The starting design is an antibody Fv that sits across the strands and neighboring loops of mitochondrial 39S ribosomal protein L33 from Platyhelminthes.

Target: MSSPASSRGLVKIVLVLMESLSGSGHCIHGFRCKTQTTPKEVIAFDPLIQQNVIYREKKKIKTLHKTH

Starting design: VH: QVQLVQSGAEVKKPGASVKVSCKASGYTFTNYNINWMRQAPGQGLEWMGWIVTTNGRTKYADKFQGRVTFTLDTSISTAYMELSRLRSDDTAVYYCARKEKGTYGYFDYWGQGTLVTVSS VL: DVVMTQSPLSLPVTLGQPASISCRSSQSYSPSLASQLLHWYLQKPGQSPQLLIYKASNRASGVPDRFSGSGSGTDFTLKISRVEAEDVGVYYCMQAFHAPYTFGQGTKLEIK

Predicted starting complex, target first:
């Protein structure tokens, strides 16, 4: 009987710049696992238009090392 | 009761400008943003852009950028849409609509529409 | 731009029978996000559009429960369980996922 492999340890996280898809130009920061193959997307409040919008990853800023 | 009342129909020649008004009543005007749409005869709806009623910030659809201007007169709870350098394919009914105060970008009340006819 | 494609564009229906209208987006977004920003409007003959369904599945105030909406991702559906004469008009889906915000072409519902 084998134990499951531990997922704890060093995890690579990417800090990303995310842009509002409303076209307002507003940006926020987000984080995702480095292994994620698609741009990060979230719904968040865009204060420039006062509306929940989709934000999409525009740019990787840097890779970080995080533990759980 | 919430109402958006628009100015009357207009006939314009190509090259002219038109300014459509949208007067709000039954609610606090600056609590809700205004969006503008148009609908050519027999055609579907087309979004033109929005204006934020607290600060006058605007976004225009690229198709209208450079020809359309949205303005406000908050003292009379009125929004304006001005479209310049009119051409025949600008013939349409123009609508203002109030964006729901929540957060999800839907229009809960619409004006009655303003027919703008552009003909030589 | 996000293109919203409705089908059918013309929908003749017998009174009392169900009707179904589909709306599909040309671009995909993370699962479930699109449903929060997808809305339906009804334009009755000679009238302005009116809000029918918001956030894919929520009926606007005063909308009868025979109307229902569903879908996520790129595919969305509006259903009428039993069509009544007052339901005649043009139905539009609208996306607020990505500026410019866009409408489907419209589905004209008529009683046959």

Numbering is sequential along each chain. Binder residues are marked VH or VL, and unmarked residues are the target's. VH covers the Leu48–Ile49 loop, Gln51 and Asn52, while VL rests against Leu21, the Glu41–Ile43 strand and Ile54. However plausible, all structures and binding effects here are computed rather than measured. Each mutant is built on and compared with the template, the best design so far.

VL Leu33 lies against Glu41, Val42, Ile43 and Ile54, and VL His98 against Leu21. True or false: VL Leu33Ile/His98Thr is predicted to favor binding.

Result: False; predicted binding is essentially unaffected. Isoleucine keeps the same partners, and threonine adds a hydrogen bond to the Leu21 backbone. Elsewhere, VH Gly102 replaces VH Thr103 at Asn52 and VL Tyr29 leaves Arg56, so gains and losses may cancel.

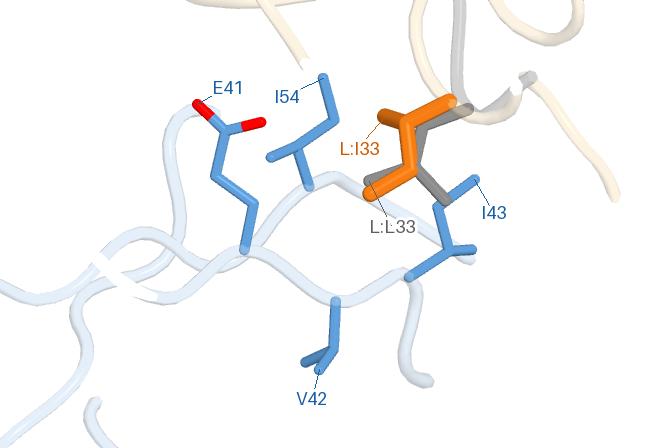
VL Leu33Ile, with the old side chain gray, the new one orange, and target Glu41, Val42, Ile43 and Ile54 blue. Dashes in these pictures mark polar contacts in a single prediction; the text follows the consensus of the predictions, so the two can differ.

VH Arg57 rests on Leu48, VL Leu33 covers the Glu41–Ile43 strand, and VL Gln36 grazes Ile43. Is VH Arg57Tyr with VL Leu33Met/Gln36Met bad news for predicted binding?

Result: Yes, predicted binding suffers. The mutant cannot be placed reliably on the target, so contacts offer no explanation.

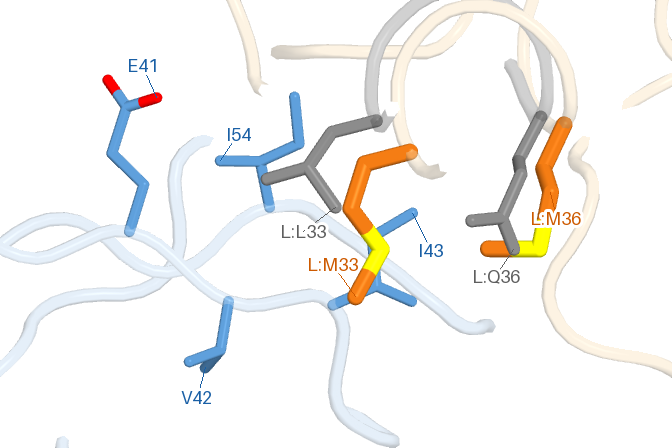
VL Leu33Met/Gln36Met, overlaid on the template's pose, with target Glu41, Val42, Ile43 and Ile54.

VL Tyr29 touches Leu21, Glu41 and Arg56, and VL Leu33 reaches Val42, Ile43 and Ile54. Statement: VL Tyr29Val/Leu33Asn is predicted to impair recognition. True?

Result: True, modelled recognition is greatly impaired, and the pose is uncertain. Shrinking one side chain and making the other polar probably suits this largely hydrophobic surface poorly.

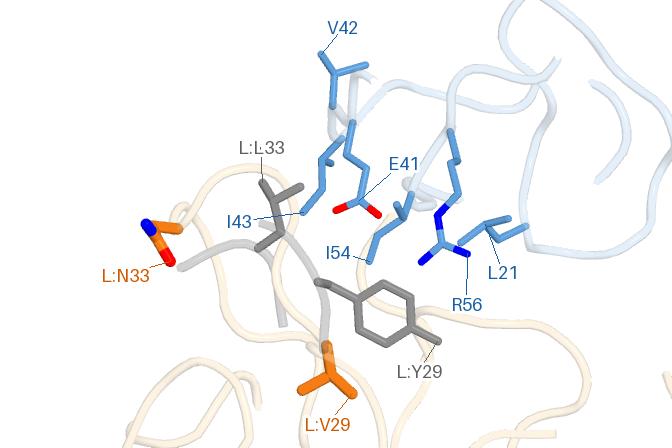
VL Tyr29Val/Leu33Asn, overlaid on the template's pose, with target Leu21, Glu41, Ile43, Ile54 and Arg56.

VH Thr54 just reaches Gln50, and VH Lys59 lies over Gly23. Is predicted binding better after VH Thr54Ser/Lys59Tyr, or not?

Result: Not better; about unchanged. Serine still skims Gln50 and tyrosine covers Gly23, suggesting that this contact needs no positive charge.

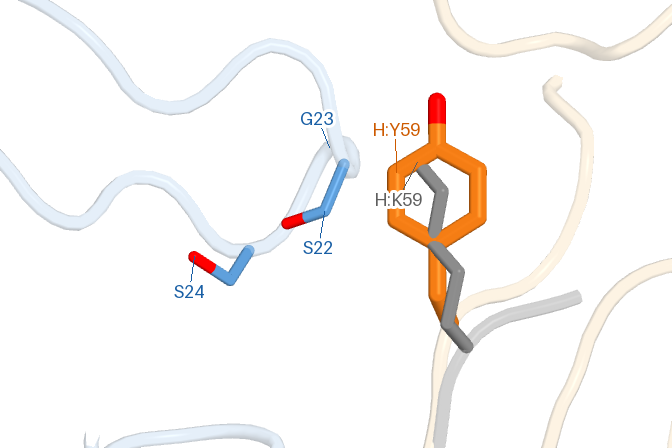
VH Lys59Tyr with target Ser22, Gly23 and Ser24.

VH Thr54 brushes Gln50, while VL Tyr29 meets Leu21, Glu41 and Arg56. True or false: VH Thr54Leu with VL Tyr29Phe is expected to favor binding.

Result: False; expected binding hardly moves. Leucine settles against Gln50, but phenylalanine, lacking the hydroxyl, holds no lasting contact. One effect may offset the other.

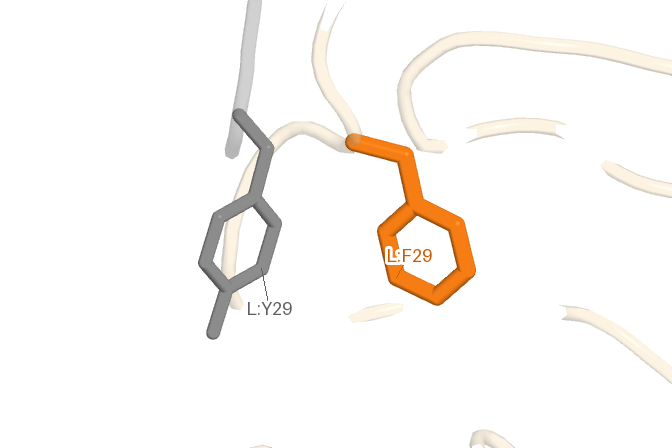
VL Tyr29Phe, with the template overlaid on the new pose and no target residue near enough to draw.

VH Thr54 lightly contacts Gln50, as VL Phe97 does Leu21 and Ile54. Is VH Thr54Tyr with VL Phe97Lys bad news for modelled binding?

Result: Yes, modelled binding suffers, and no dependable pose emerges. A charge near hydrophobic residues may be costly, though the bulky tyrosine could also be responsible.

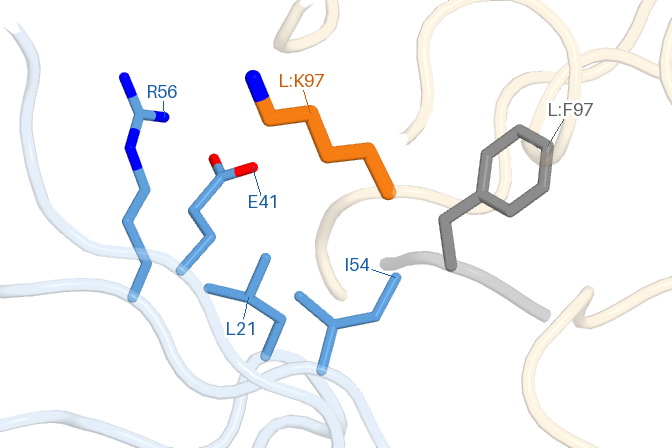
VL Phe97Lys with target Leu21, Glu41, Ile54 and Arg56.

VH Arg57 leans on Leu48, and VL Leu33 on the Glu41–Ile43 strand and Ile54. Statement: VH Arg57Glu with VL Leu33Met is predicted to impair recognition. True?

Result: True, predicted recognition is severely impaired, with no trustworthy pose. Both mutants containing VL Leu33Met fare poorly, but neither isolates it, and the charge reversal may contribute here.

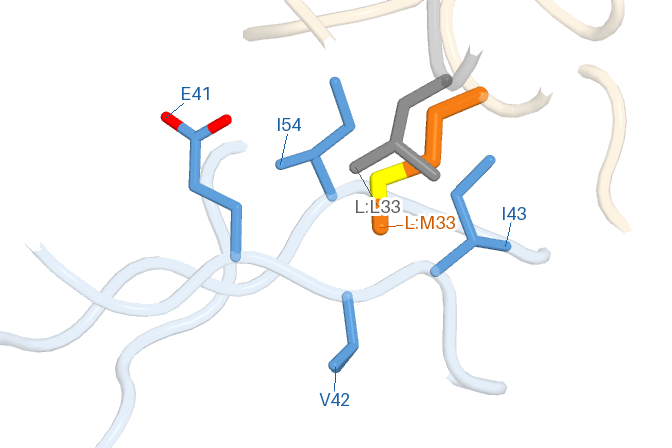
VL Leu33Met, overlaid on the template's pose, with target Glu41, Val42, Ile43 and Ile54.

The VL Ser30 backbone hydrogen-bonds to Glu41, and VL His98 touches Leu21. Is computed binding better after VL Ser30Leu/His98Gln, or not?

Result: Not better; much the same. Leucine keeps the bond and adds packing against Glu41, while glutamine still meets Leu21. Bonding through the backbone probably leaves the side chain free to vary.

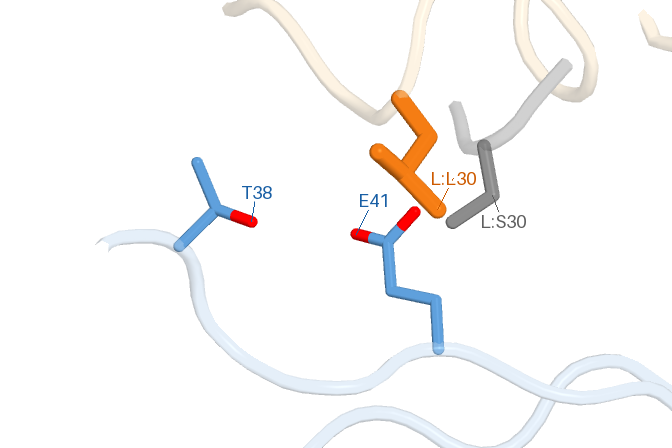
VL Ser30Leu with target Thr38 and Glu41.

VH Arg57 sits against Leu48, and VL Tyr101 grazes Ser22. True or false: VH Arg57Thr with VL Tyr101Phe is predicted to favor binding.

Result: False; it is predicted to disfavor binding. The arginine's reach or the tyrosine's hydroxyl may be missed, but the pose is too uncertain to tell.

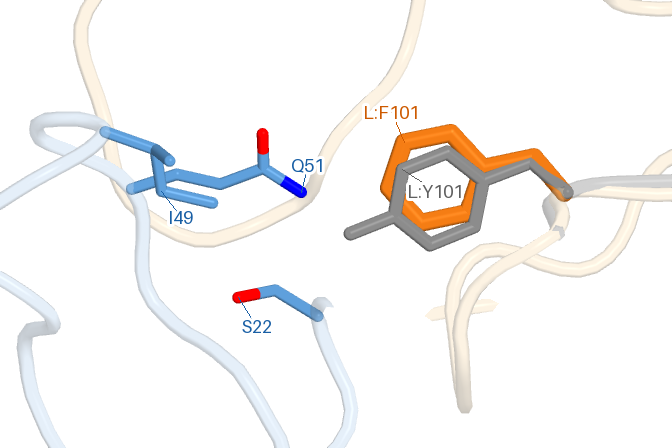
VL Tyr101Phe, overlaid on the template's pose, with target Ser22, Ile49 and Gln51.

VH Trp50 presses on Ile49, VH Thr103 on Asn52, and VL Leu37 on Ile54. Is VH Trp50Val/Thr103Asn with VL Leu37Trp bad news for predicted binding?

Result: Yes, predicted binding suffers greatly, and the placement is unreliable. Valine may leave Ile49 uncovered, or the new tryptophan may crowd Ile54; the three changes cannot be separated.

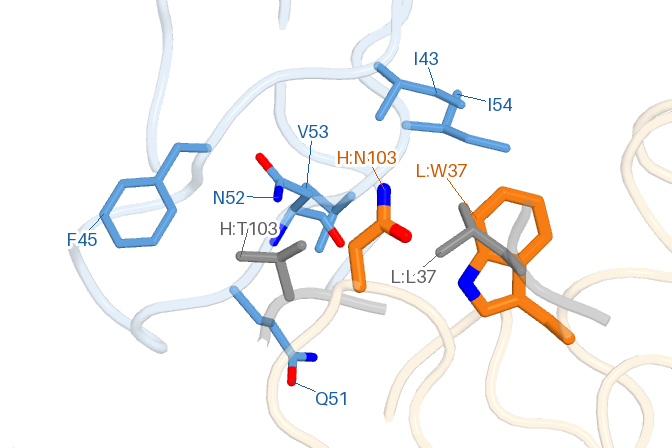
VH Thr103Asn and VL Leu37Trp with target Ile43, Phe45 and Gln51 through Ile54.

VH Arg57 contacts Leu48 and VH Thr103 contacts Asn52, while VL Ala99 touches Ser22 and bonds backbone to backbone with Leu21. Statement: VH Arg57Asn/Thr103Ser with VL Ala99Thr is expected to impair recognition. True?

Result: True, expected recognition is impaired. Without a clear pose the cause is open, though a branched threonine might obstruct the close backbone approach to Leu21.

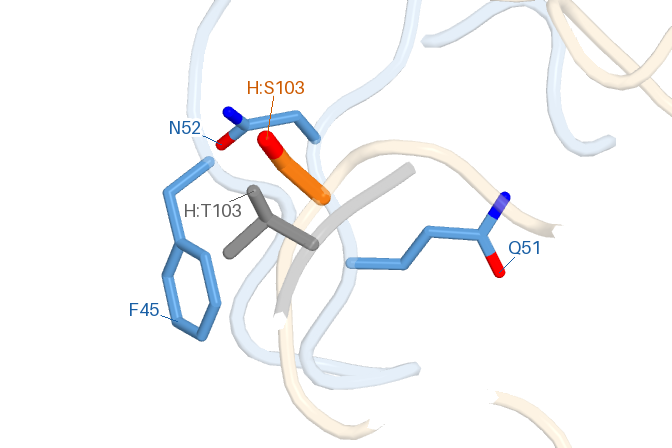
VH Thr103Ser, overlaid on the template's pose, with target Phe45, Gln51 and Asn52.

VH Val52 rests on Ile49, and VH Gly105 has no consistent target partner. Is predicted binding better after VH Val52Ala/Gly105Ala, or not?

Result: It is worse, and the pose is unresolved. Trimming valine may loosen the packing around Ile49, or replacing glycine may strain the CDR-H3 loop.

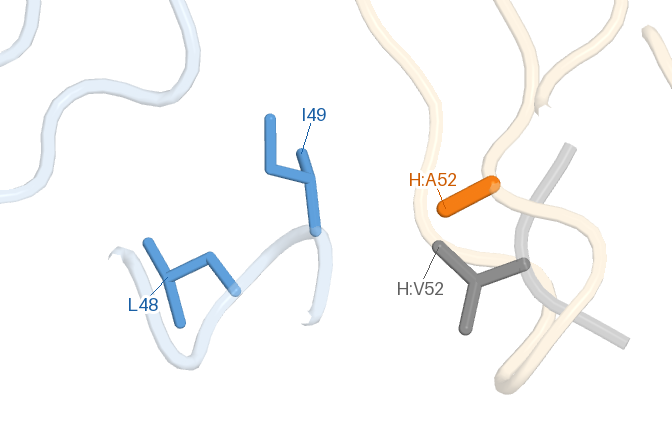
VH Val52Ala with target Leu48 and Ile49.

VH Thr103 lies against Asn52, and VL Tyr101 skims Ser22. True or false: VH Thr103Ile with VL Tyr101His is predicted to favor binding.

Result: False; predicted binding stays about level. Isoleucine spreads over Ile43, Asn52, Val53 and Ile54, but histidine makes no stable contact and VL Leu33 loses Ile43. Packing seems to be redistributed rather than improved.

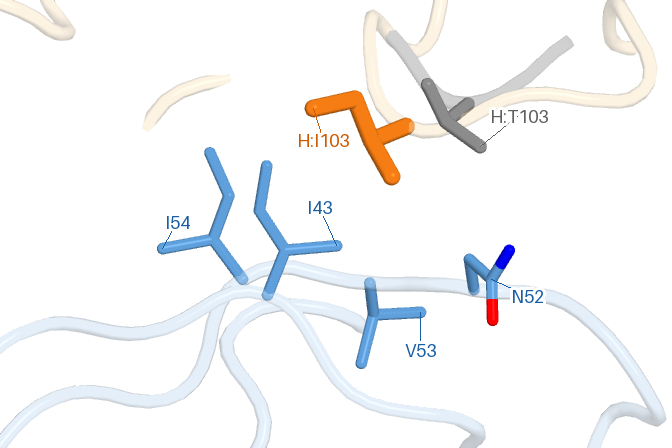
VH Thr103Ile, with the template overlaid on the new pose, beside target Ile43, Asn52, Val53 and Ile54.

VH Arg57 leans on Leu48, while VH Lys101 has no regular contact with the target. Is VH Arg57Leu/Lys101Thr bad news for predicted binding?

Result: No, good news: predicted binding rises, and this mutant becomes the template. Leucine only brushes Ser24 and Leu48, while threonine packs against Gln50. That new contact or the reduced positive charge may help, though neither change is tested alone.

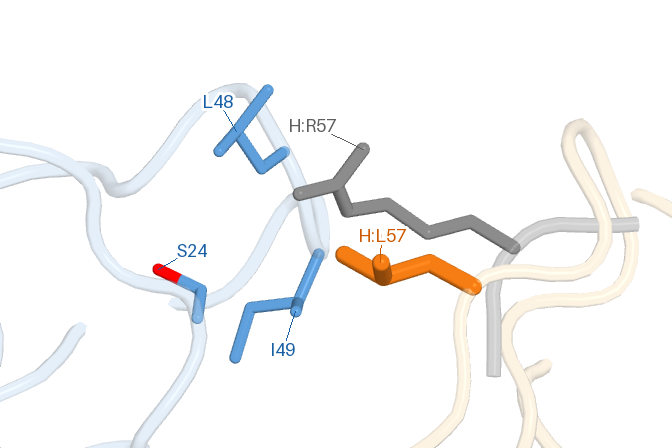
VH Arg57Leu with target Ser24, Leu48 and Ile49.

In this template, VL Leu33 covers Glu41, Val42 and Ile43, and VL Ala99 bonds to the Leu21 backbone and touches Ser22. Statement: VL Leu33Ile/Ala99Leu is predicted to impair recognition. True?

Result: True, predicted recognition falls sharply, leaving no reliable pose. Since VL Leu33Ile is tolerated in an earlier mutant, suspicion falls on VL Ala99Leu, whose bulk may push the paired backbones apart.

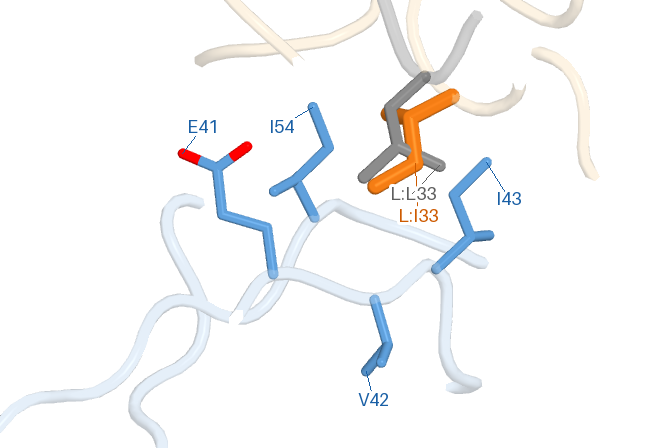
VL Leu33Ile with target Glu41, Val42, Ile43 and Ile54.

VH Leu57 grazes Ser24 and Leu48, VH Lys99 rests on Gln51, and VH Thr103 now shares a backbone hydrogen bond with Asn52. Is predicted binding better after VH Leu57Arg/Lys99Val/Thr103Ser, or not?

Result: Better, yes, by a wide margin, and this mutant becomes the template. Arginine regains its packing against Leu48, valine meets Gln51, and serine keeps the backbone bond. Such similar contacts do not readily explain the gain. Valine may avoid burying a charge, but the three changes share the credit.

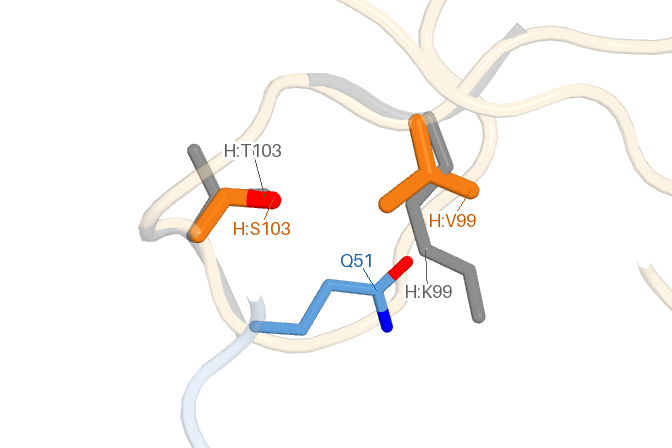
VH Lys99Val/Thr103Ser with target Gln51.

The VH Gly102 backbone bonds to Gln50 and Asn52, VL Ser30 bonds to Glu41, and VL Phe97 skims Leu21 and Ile54. True or false: VH Gly102Tyr with VL Ser30Lys/Phe97Ile is expected to favor binding.

Result: False; expected binding is largely unaffected. The backbone bonds persist, which may be why. Tyrosine reaches Phe45, lysine trades serine's side-chain bond to Glu41 for packing, and isoleucine stays in light contact. Elsewhere, VL Tyr29 loses Ile54 and VL Leu37 loses Ile43.

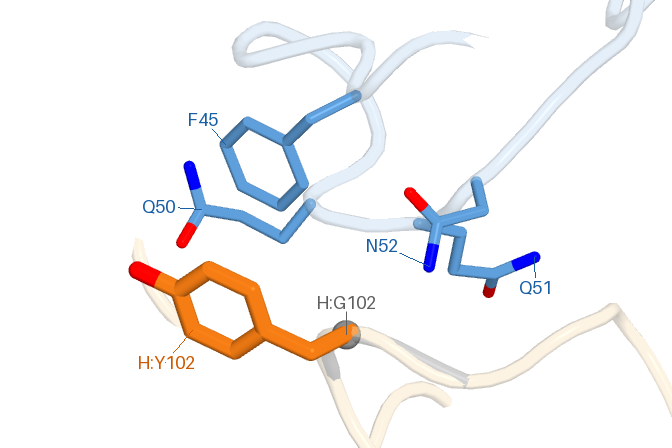
VH Gly102Tyr with target Phe45, Gln50, Gln51 and Asn52.

VH Arg57 lies against Leu48, and VL Leu37 against Ile43 and Ile54. Is VH Arg57Asn with VL Leu37Phe bad news for predicted binding?

Result: No, the prediction is about neutral. Asparagine hydrogen-bonds to the Leu48 backbone, phenylalanine extends the packing to Asn52 and Val53, and VH Tyr104 gains a bond to Asn52. The contacts do not explain why no benefit follows.

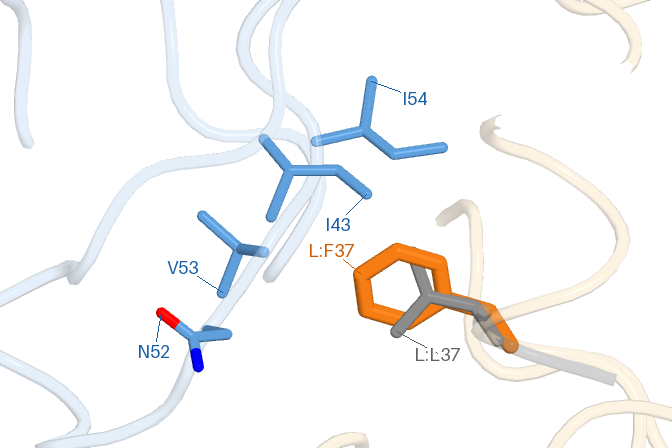
VL Leu37Phe with target Ile43, Asn52, Val53 and Ile54.

The best design overall carries VH Lys99Val/Lys101Thr/Thr103Ser, with VH Arg57 restored and VL unchanged. It is predicted to bind far better than the start, through a confidently modelled interface.

Final design: VH: QVQLVQSGAEVKKPGASVKVSCKASGYTFTNYNINWMRQAPGQGLEWMGWIVTTNGRTKYADKFQGRVTFTLDTSISTAYMELSRLRSDDTAVYYCARVETGSYGYFDYWGQGTLVTVSS VL: DVVMTQSPLSLPVTLGQPASISCRSSQSYSPSLASQLLHWYLQKPGQSPQLLIYKASNRASGVPDRFSGSGSGTDFTLKISRVEAEDVGVYYCMQAFHAPYTFGQGTKLEIK

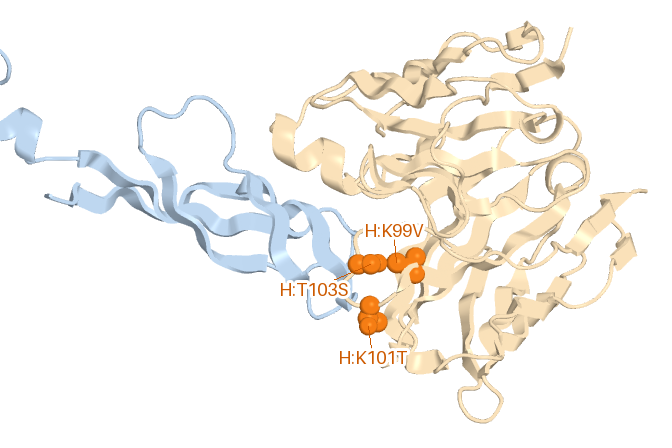
The final complex, with the target pale blue, the binder pale orange and the side chains of VH Lys99Val/Lys101Thr/Thr103Ser as orange spheres.

Against this target, the predictions favor compact, uncharged CDR-H3 side chains along the Gln50–Asn52 strand: VH Val99 on Gln51 and VH Thr101 on Gln50, with VH Gly102 and VH Ser103 supplying backbone hydrogen bonds. Both improvements remove a lysine here, though always alongside other changes.

They also favor keeping hydrophobic cover, with VH Trp50 and VH Val52 on Ile49, and VL Tyr29, VL Leu33 and VL Leu37 across Leu21, Ile43 and Ile54. VL Ala99 appears best kept small where its backbone meets Leu21. VH Lys59 and VL Ser30 accept quite different side chains, while replacing VH Arg57 gives mixed outcomes.

Judging from combined changes, the predictions discourage shrinking the cover on Ile49, enlarging VL Ala99, making VH Arg57 acidic, placing a charge at VL Phe97, and replacing VL Leu33 with asparagine or methionine. Extra contacts alone do not ensure better predicted binding.